The target was a response regulatory domain-containing protein from a bacterium. Domains of this family typically switch state when a conserved aspartate is phosphorylated. The site posed a mixed chemical problem: a greasy surface, made by one helix and a nearby loop, with an acid at one edge and lysines around it. A binder had to cover the greasy part with matching side chains and still place its charges sensibly. Every pose and every verdict on this page came from a structure prediction model's reading of the interface; nothing here was measured at the bench.

Target sequence: MHVLIADDDHVTVQLLSSVLKASGFELTIARDAMQAVMMAMRNPPDAVILDIGMPGGSGLQVLERLKASTKTNAVPVIVVTALTDPALPRKAAALGADEFFTKPIALDRLRSALDRLLGKSPPAEPGHERDRD

Starting binder, a 77-residue minibinder: SYEDELEDAIDSGDYESVKEAVREEMTRDELKEFVLAAMRDKGFEEDEELADRLVDEGFDEAVDLFIDYMREKLANQ

Predicted complex (target, then binder):
């Protein structure tokens, strides 16, 4: 499983990398918005963790571009941000974010959300695991 | 000391000597405290069990995290 981390903060990236590598993920690191879009389109990851406070333009533009391209629109995107603008969660959801977290958060919550979106539980859409009876 | 090596490395950009000094001089508990501080500083909840796991299972990675954390703190001075 391949996860793209889009965050310019070296310490944050190292923390996330330590947690996710222990879970068996392969990682690609983008340190600005342009890198994030280019890397995801060249090698679509299985999921993206996106800091919308990252330099190189609005991080919501990264989300928008990934969700607009047929190469990447099915890739789950988890937004994690220190920004507290109360309109951001709704804006991110409207652009297609699959999860939105405002810091502070537990790193274990972030890992659990990633596992869920990548099918650690029964698929949400195909093949009903719910008992219809 | 690793502090002296860190100051030199900031000027030179070569952190390999710092990594070796940290391995020799820093205790596990000291490294864990820096991991917790890094978690807090970057807006993650401090998690002692996770910090223990990172230090115990990935000591070299925890040392790299310490180096990156100190580079950031000193560059902001």
């Amino acid at each position: 499983m391949h996860v793209l981390i889009a965050d310019d903060d070296h310490v944050t990236v190292q923390l996330l990398s330590s947690v996710l590598k222990a879970s068996g993920f392969e990682l690609t690191i983008a340190r600005d918005a342009m890198q994030a879009v280019m890397m995801a389109m060249r090698n679509p990851p299985d999921a993206v963790i996106l800091d919308i406070g990252m330099p190189g333009g609005s991080g919501l533009q990264v989300l928008e571009r990934l969700k607009a391209s047929t190469k990447t629109n099915a890739v789950p995107v988890i937004v994690v941000t220190a920004l507290t603008d109360p309109a951001l969660p709704r804006k991110a959801a409207a652009l297609g974010a699959d999860e939105f977290f405002t810091k502070p958060i537990a790193l274990d919550r972030l890992r659990s959300a990633l596992d869920r979106l990548l099918g650690k539980s029964p698929p949400a859409e195909p093949g009903h695991e719910r008992d219809r009876d | 000391s690793y502090e002296d090596e860190l100051e030199d490395a900031i000027d030179s950009g070569d952190y390999e000597s710092v990594k070796e000094a940290v391995r020799e001089e820093m205790t596990r508990d000291e490294l864990k405290e820096f991991v917790l501080a890094a978690m807090r500083d970057k807006g993650f909840e401090e998690d002692e069990e996770l910090a223990d796991r990172l230090v115990d299972e990935g000591f070299d990675e925890a040392v790299d995290l310490f180096i990156d954390y100190m580079r950031e703190k000193l560059a902001n001075q």

On the target, the greasy part comprised V11, L15, L16 and V19 on the helix side and P104, I105, A106 and L107 on the loop side. D9 supplied the acid, K21 and K103 the nearby bases, and T12, Q14 and S18 polar groups. The starting binder met this surface with helices 3, 4 and 5 and with the loop holding G43, F44 and E45. F44 reached the most target residues, touching T12, L15, L16, K103, I105 and L107. K42 formed a salt bridge with the target's D9, while the binder's own E72 sat near that same acid.

## Candidate 1: E45F and A62M

This candidate combined the replacements E45F, in the loop, and A62M, in helix 5. Its predicted affinity increased over the starting design, and it became the incumbent. E45 had rested against the target's I105 and A106; F45 covered both and added P104, keeping the backbone-to-backbone hydrogen bond with I105. M62 only grazed S18, where A62 had made no steady contact. A plausible reason is that an aromatic ring suits this greasy loop better than a charged side chain, though the two replacements were not separated.

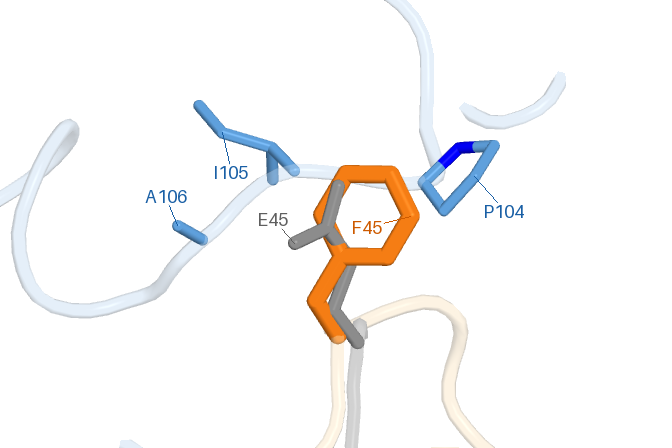
Close-up of E45F, with the old side chain in gray, the new one in orange and the target's P104, I105 and A106 in blue. These views use one predicted model apiece and draw its polar contacts as dashes; the text goes by what most predictions agree on, which may be fewer bonds.

## Candidate 2: G43S and L50A

Here G43S, in the loop, was joined by L50A, in helix 4. The pair was computed to be neutral, so the incumbent stayed. S43 kept the backbone-to-backbone hydrogen bond with the target's I105 and gained contact with K103. A50 lost L50's contact with V19 and kept only a light touch on L107. Elsewhere, K42's backbone hydrogen bond to K103 and F44's contact with K103 disappeared. Gains and losses may have offset each other, but the pairing hides the share of each.

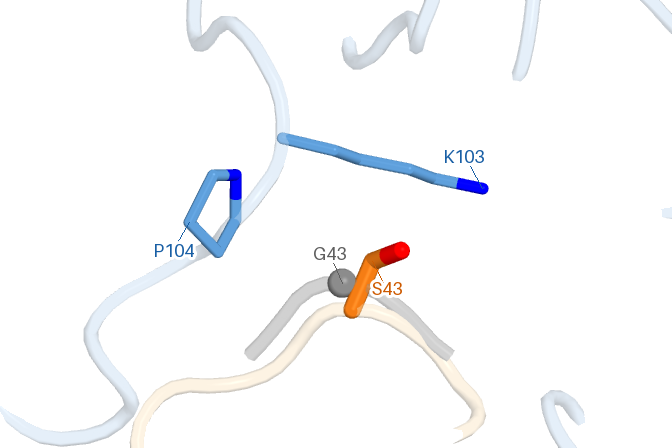
Close-up of G43S, with the target's K103 and P104.

## Candidate 3: D68L

A single replacement, D68L, was made in helix 5. It ranked better than the incumbent and was carried forward. D68 had lain at the margin of the interface, brushing the target's V11 and Q14. L68 settled more firmly against Q14. Since nothing else changed, the predicted gain belongs to this position. Losing a charge beside a partly greasy surface, and gaining a larger nonpolar side chain, probably helped.

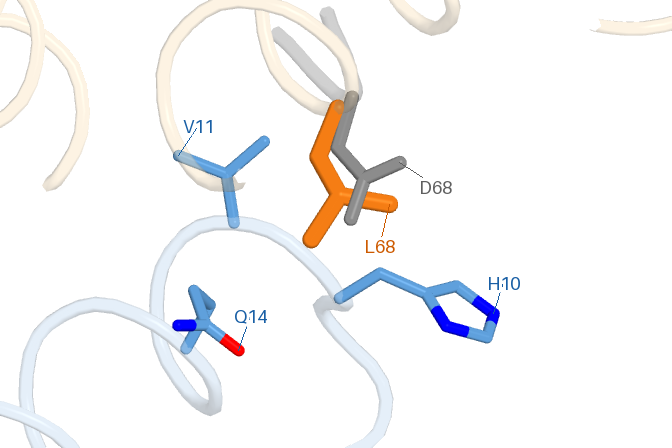
Close-up of D68L, with the target's H10, V11 and Q14.

## Candidate 4: M39S and L68N

M39S, in helix 3, was tested together with L68N, in helix 5. The combination was a far poorer predicted binder, and the incumbent was kept. M39 had covered the target's L15 and L107, whereas S39 only skimmed L15. At the other position, L68's contact with Q14 gave way to a faint touch on V11 from N68. Both replacements put a polar side chain where a greasy one had been, which likely left nonpolar target surface poorly covered. How much each contributed is unknown.

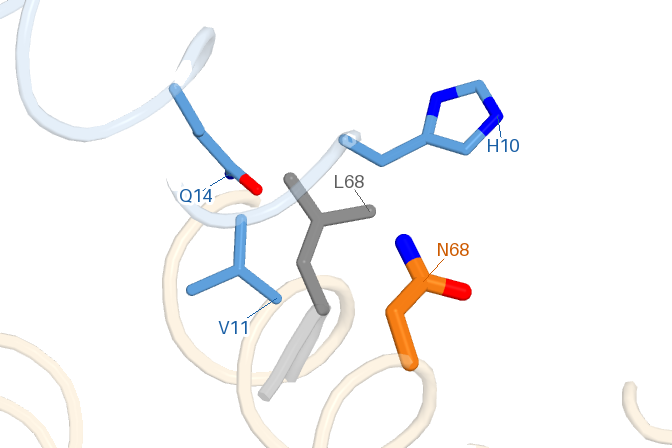
Close-up of L68N, with the target's H10, V11 and Q14.

## Candidate 5: D47E, E61K and L65K

Three replacements came together: D47E in a loop, and E61K and L65K in helix 5. Predicted affinity decreased sharply, leaving the incumbent in place. D47 had no steady target contact. E61 had lain near the target's Q14, S18 and K21, and L65 had covered V11, Q14 and L15. The model could not place the new candidate with confidence, so its contacts cannot be read. One likely burden was charge: a lysine at 65 faces greasy residues, and one at 61 faces K21, another lysine.

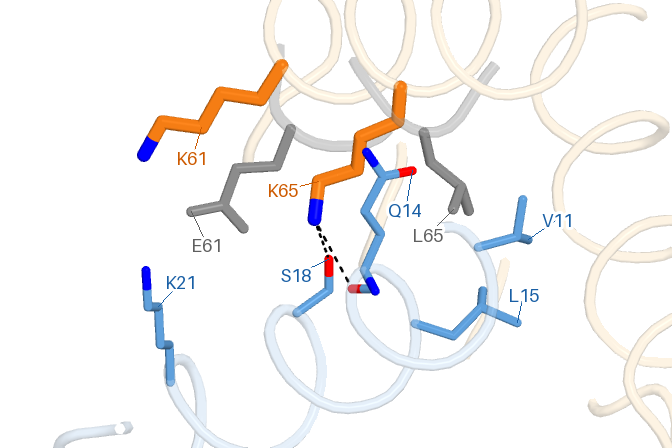
Close-up of L65K and E61K, with the target's V11, Q14, L15, S18 and K21.

## Candidate 6: F44E and E72K

This candidate carried F44E, in the loop, and E72K, in helix 5. It was computed to be strongly unfavorable, and the incumbent stood. F44 had touched six target residues, among them L15, L16, I105 and L107. E72 had sat close to D9, acid near acid. No trustworthy pose emerged for the pair. Although a lysine at 72 could in principle have suited D9, a charged glutamate in place of F44 was probably costly among so many greasy neighbors.

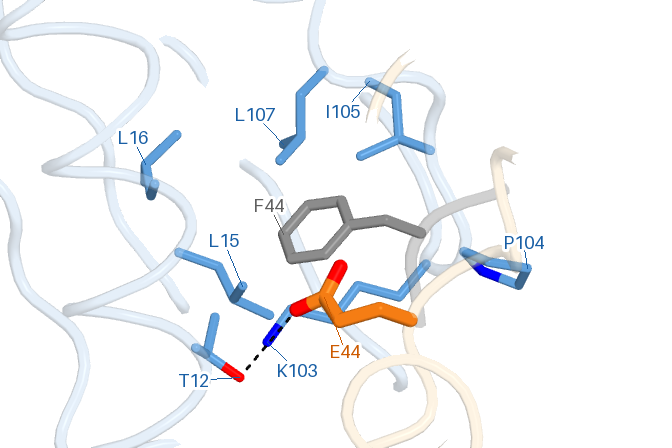
Close-up of F44E, with the target's T12, L15, L16, K103, P104, I105 and L107.

## Candidate 7: A38M and F45Y

A38M, in helix 3, accompanied F45Y, in the loop. Predicted affinity was essentially unchanged, and the incumbent remained. Y45 retained everything F45 had: contact with the target's P104, I105 and A106, plus the backbone-to-backbone hydrogen bond with I105. A38's slight touches on V11 and L15 were lost with M38, while L68 picked up contact with V11. The likeliest reading is that tyrosine, also aromatic and similar in size, serves this loop about as well as phenylalanine.

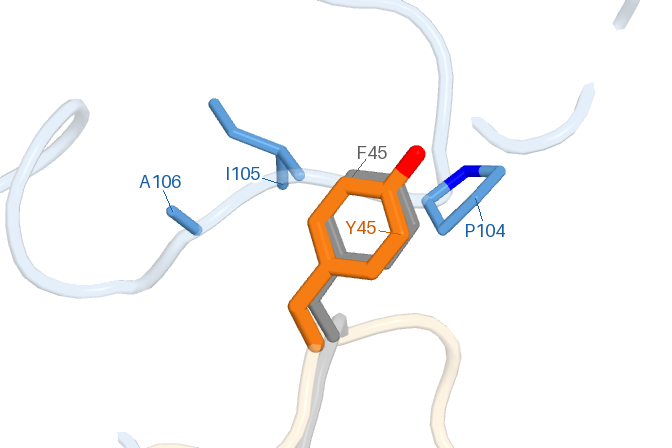
Close-up of F45Y, with the target's P104, I105 and A106.

## Candidate 8: F44L and E72A

The loop replacement F44L was paired with E72A in helix 5. Against the incumbent, which was retained, this was a far poorer predicted binder. L44 still met the target's L15 and L16 but no longer reached T12, K103, I105 or L107. A72 removed the acid near D9 and grazed V11. L68 gained V11, yet M39 lost L107 and K42 lost its backbone hydrogen bond to K103. Leucine is greasy but smaller than phenylalanine, so it may simply have covered too little, although E72A could also have contributed.

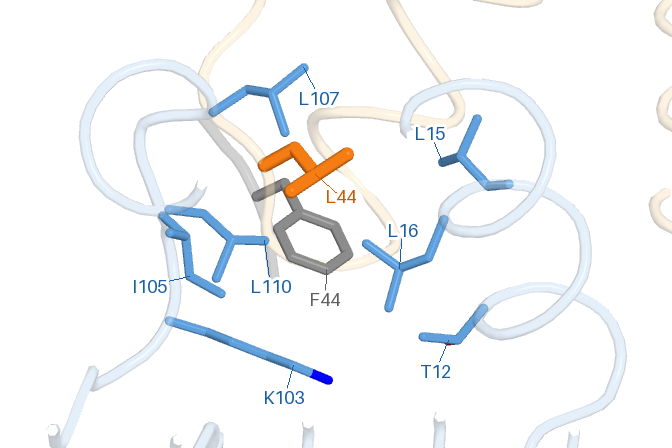
Close-up of F44L, with the target's T12, L15, L16, K103, I105, L107 and L110.

## Candidate 9: Y2L, K19R and F59L

Y2L in helix 1, K19R in helix 2 and F59L in helix 5 were introduced together. The set was computed to be favorable and became the new incumbent. None of the three positions had a steady target contact before or after. The interface therefore offers no explanation for the gain, and the three cannot be told apart.

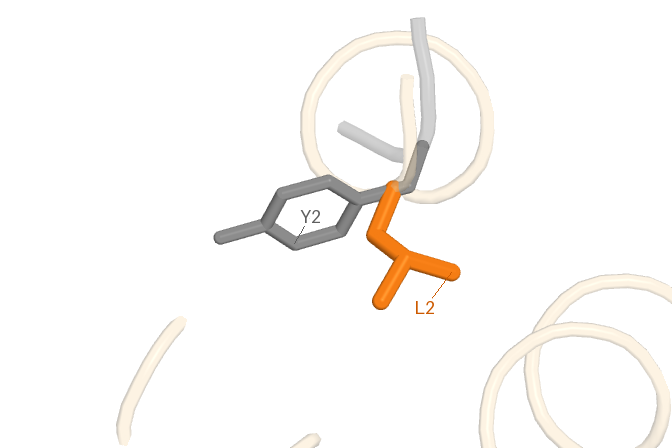
Close-up of Y2L, with no target residue near enough to be drawn.

## Candidate 10: F44Y and L54M

F44Y, in the loop, was combined with L54M, in helix 4. The candidate ranked worse, and the incumbent was kept. Y44 held on to the target's L16, K103, I105 and L107 but gave up T12 and L15. M54 kept V19 and lost S18, and E61's hydrogen bond to S18 vanished as well. Tyrosine keeps the aromatic ring but adds a polar hydroxyl, which may fit less well in this greasy setting. The change at 54 leaves that uncertain.

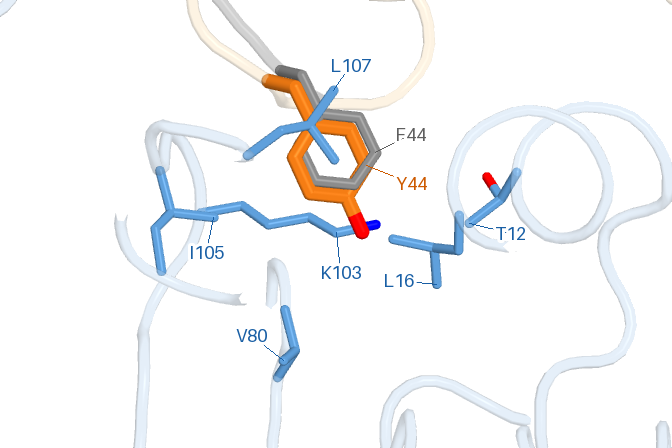
Close-up of F44Y, with the old binder laid onto the new pose and the target's T12, L16, V80, K103, I105 and L107.

## Candidate 11: F45I and Y69W

This pairing put F45I in the loop and Y69W in helix 5. It scored level with the incumbent in predicted affinity, so nothing was carried forward. I45 preserved the contacts with the target's P104, I105 and A106 and the backbone-to-backbone hydrogen bond with I105. W69 brushed V11 just as Y69 had. One new feature was D47 coming near the target's D108, a pairing of like charges. Position 45 seems to ask for a sizeable nonpolar surface more than for a ring as such.

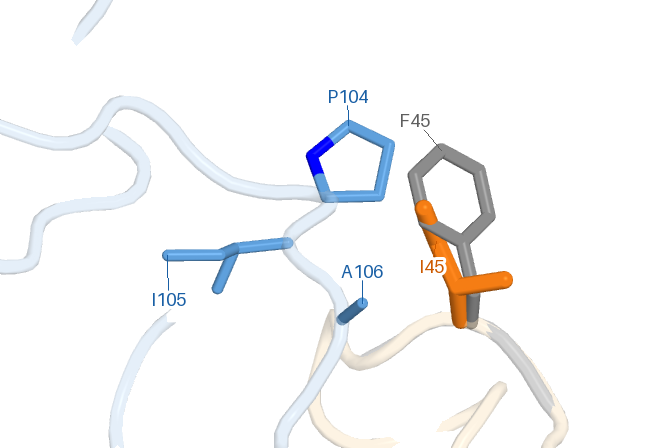
Close-up of F45I, with the target's P104, I105 and A106.

## Candidate 12: F44N and E72D

F44N, in the loop, and E72D, in helix 5, were made together. They were expected to reduce affinity greatly, and the incumbent held. F44's broad contact with T12, L15, L16, K103, I105 and L107 was again the feature at stake, while E72D kept an acid near the target's D9. The model gave no reliable placement. Asparagine is smaller and polar, a probable mismatch for the greasy residues that F44 had covered.

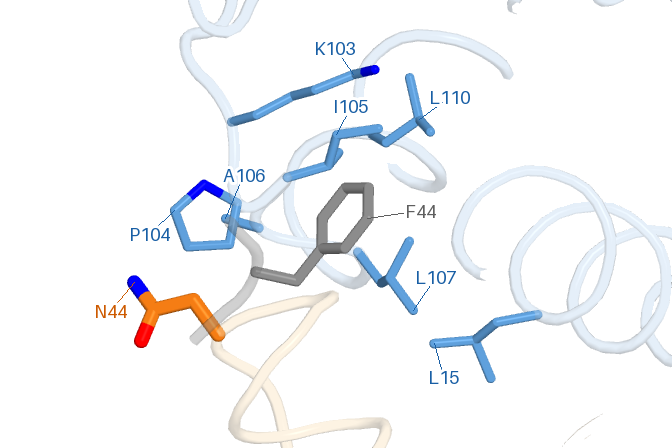
Close-up of F44N, with the target's L15, K103, P104, I105, A106, L107 and L110.

## Candidate 13: V63I and R71K

Two conservative replacements in helix 5, V63I and R71K, made up this candidate. Predicted affinity increased, and both were carried into the new incumbent. Neither position touched the target steadily, before or after, so the contacts leave the improvement unexplained. Nor can it be assigned to one of the two.

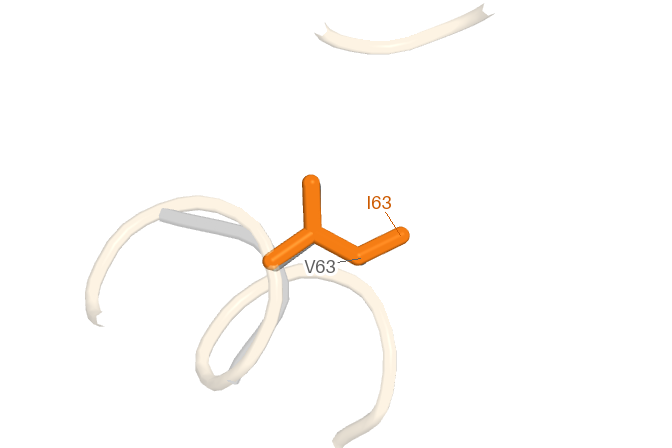
Close-up of V63I, with no target residue near enough to be drawn.

## Candidate 14: F34K and D64E

F34K, in helix 3, was joined by D64E, in helix 5. The pair made a better predicted binder and replaced the incumbent. Position 34 had no steady target contact with either side chain, and position 64 lightly touched the target's Q14 in both versions. Elsewhere, E72 gained contact with V11 while L50 lost V19. These small, opposing shifts do not clearly account for the result.

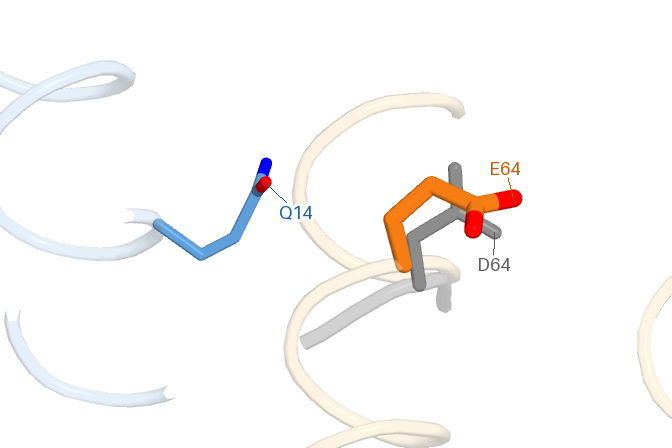
Close-up of D64E, with the target's Q14.

## Candidate 15: G43W and L54I

This candidate placed G43W in the loop and L54I in helix 4. It ranked far worse than the incumbent, which stayed. G43 had contributed a backbone-to-backbone hydrogen bond with the target's I105, and L54 had covered S18 and V19. No confident pose was available to show what became of either. Swapping glycine, which has no side chain, for bulky tryptophan probably crowded the tight contact between the loops, though L54I was never tested alone.

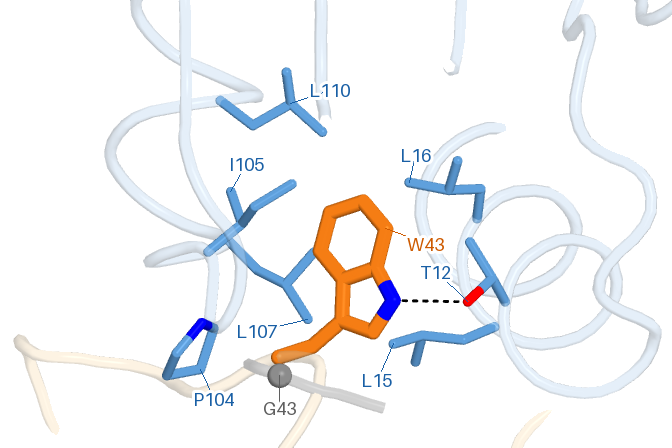
Close-up of G43W, with the target's T12, L15, L16, P104, I105, L107 and L110.

## Candidate 16: E72Y

E72Y, in helix 5, was tested by itself. It was computed to be highly unfavorable, and the incumbent was unchanged. E72 had rested against the target's V11 while sitting near D9, an apparent clash of like charges. Removing that acid nevertheless coincided with the loss of a confident pose. With only one replacement, the predicted penalty belongs to this position; tyrosine's bulk is a possible cause, but no reliable contacts exist to confirm it.

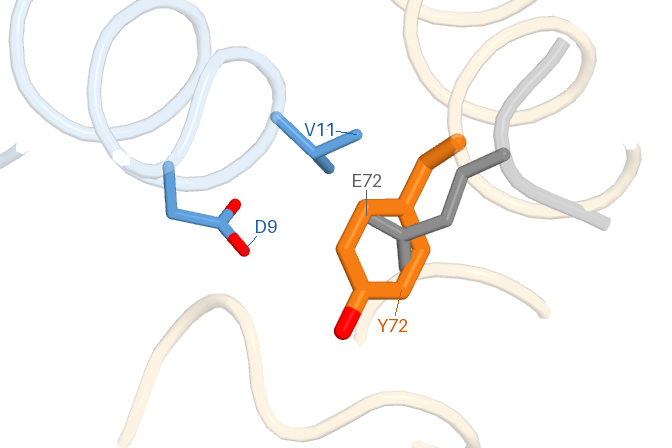
Close-up of E72Y, with the variant laid onto the earlier design's pose and the target's D9 and V11.

## Candidate 17: L54S and L68F

L54S, in helix 4, came with L68F, in helix 5. Predicted affinity fell steeply, and the incumbent remained. L54 had covered the target's S18 and V19; L68 had lain against H10 and Q14. The model reached no dependable pose. Serine offers little greasy surface for V19, and phenylalanine may be too large where leucine fitted, but the result cannot be divided between them.

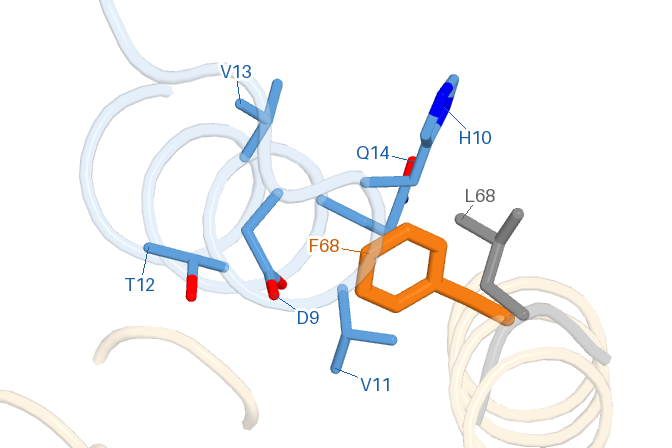
Close-up of L68F, with the variant laid onto the earlier design's pose and the target's D9, H10, V11, T12, V13 and Q14.

## Candidate 18: G43D and L65K

G43D, in the loop, was paired with L65K, in helix 5. The result was a much poorer predicted binder, so the incumbent was kept. Before the change, G43 shared a backbone-to-backbone hydrogen bond with the target's I105, and L65 covered V11, Q14 and L15. Afterward, the pose was too uncertain to interpret. A charged lysine facing V11 and L15 is a likely liability, with the aspartate's contribution unresolved.

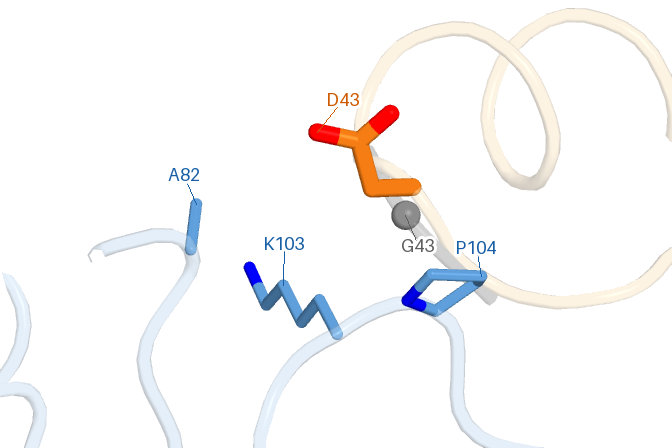
Close-up of G43D, with the target's A82, K103 and P104.

## Candidate 19: K42E and L68D

K42E, in helix 3, was combined with L68D, in helix 5. The two were expected to reduce affinity severely, and the incumbent was retained. K42 had formed a salt bridge with the target's D9. E42 instead put an acid beside that acid, though it kept contact with V11 and the backbone hydrogen bond to K103, and gained a hydrogen bond to T12. D68 only brushed H10, V11 and Q14, where L68 had been in firmer contact with H10 and Q14. Turning attraction into repulsion at D9 is a likely contributor, alongside the weaker contact at 68.

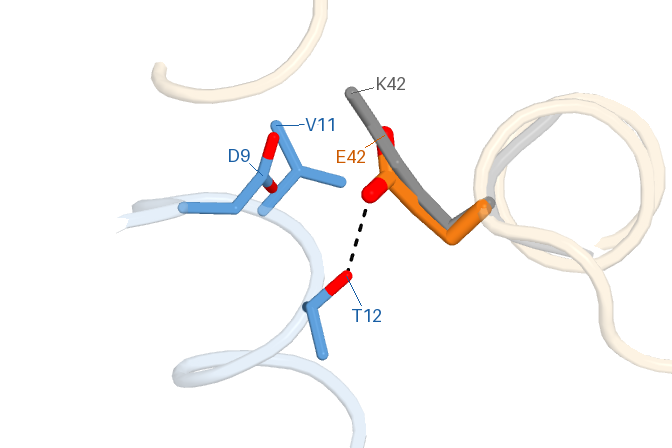
Close-up of K42E, with the target's D9, V11 and T12.

## The best design and what the site wants

The best design overall was candidate 14, which combined the replacements kept from candidates 1, 3, 9, 13 and 14. Its predicted affinity was far higher than that of the starting binder, and its modelled interface was confident.

Final binder sequence: SLEDELEDAIDSGDYESVREAVREEMTRDELKEKVLAAMRDKGFFEDEELADRLVDEGLDEMIELFILYMKEKLANQ

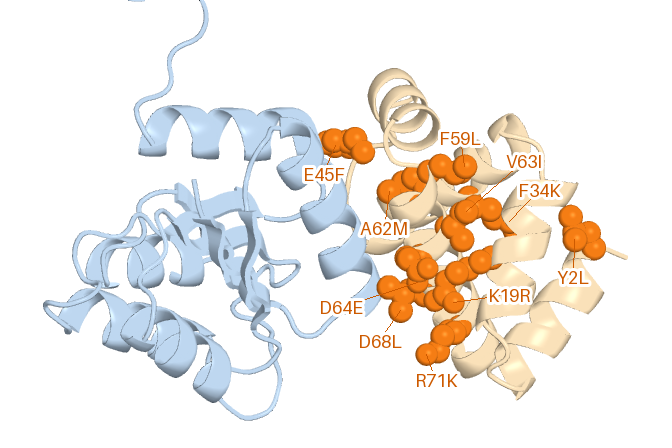
The whole final complex, with the target in pale blue, the binder in pale orange and the side chains that differ from the start as orange spheres.

The predictions favored a broad greasy contact centered on F44. Glutamate, leucine, asparagine and tyrosine all did worse there, tyrosine less severely, though always alongside another replacement. Position 45, against the target's P104, I105 and A106, was more forgiving: phenylalanine, tyrosine and isoleucine looked similar, so a sizeable nonpolar or aromatic side chain seems enough.

In helix 5, leucine at 68 had the clearest support, because D68L improved the prediction alone. Asparagine, phenylalanine and aspartate there all appeared in much poorer pairs. Leucine at 65 is also worth keeping against V11 and L15, since lysine featured in two steep losses. M39, and L54 beside S18 and V19, look best left greasy, while L50 may tolerate trimming; all of that evidence comes from combined changes.

For charge, the predictions favor a lysine at 42 to pair with the target's D9, and an acid at 61, which in the final model formed a salt bridge with K21. E72 is a caution against judging by charge alone: it sat near D9, yet tyrosine there was strongly unfavorable by itself, and lysine, alanine and aspartate fared badly alongside changes at F44. At 43, glycine or serine seems acceptable, whereas tryptophan and aspartate came with large losses.

What to avoid, then, is polar or charged side chains against the greasy center, acids facing D9 at position 42, and bulk where the loops meet closely. Several predicted gains also came from positions without steady target contact, so the interface alone does not explain the whole improvement.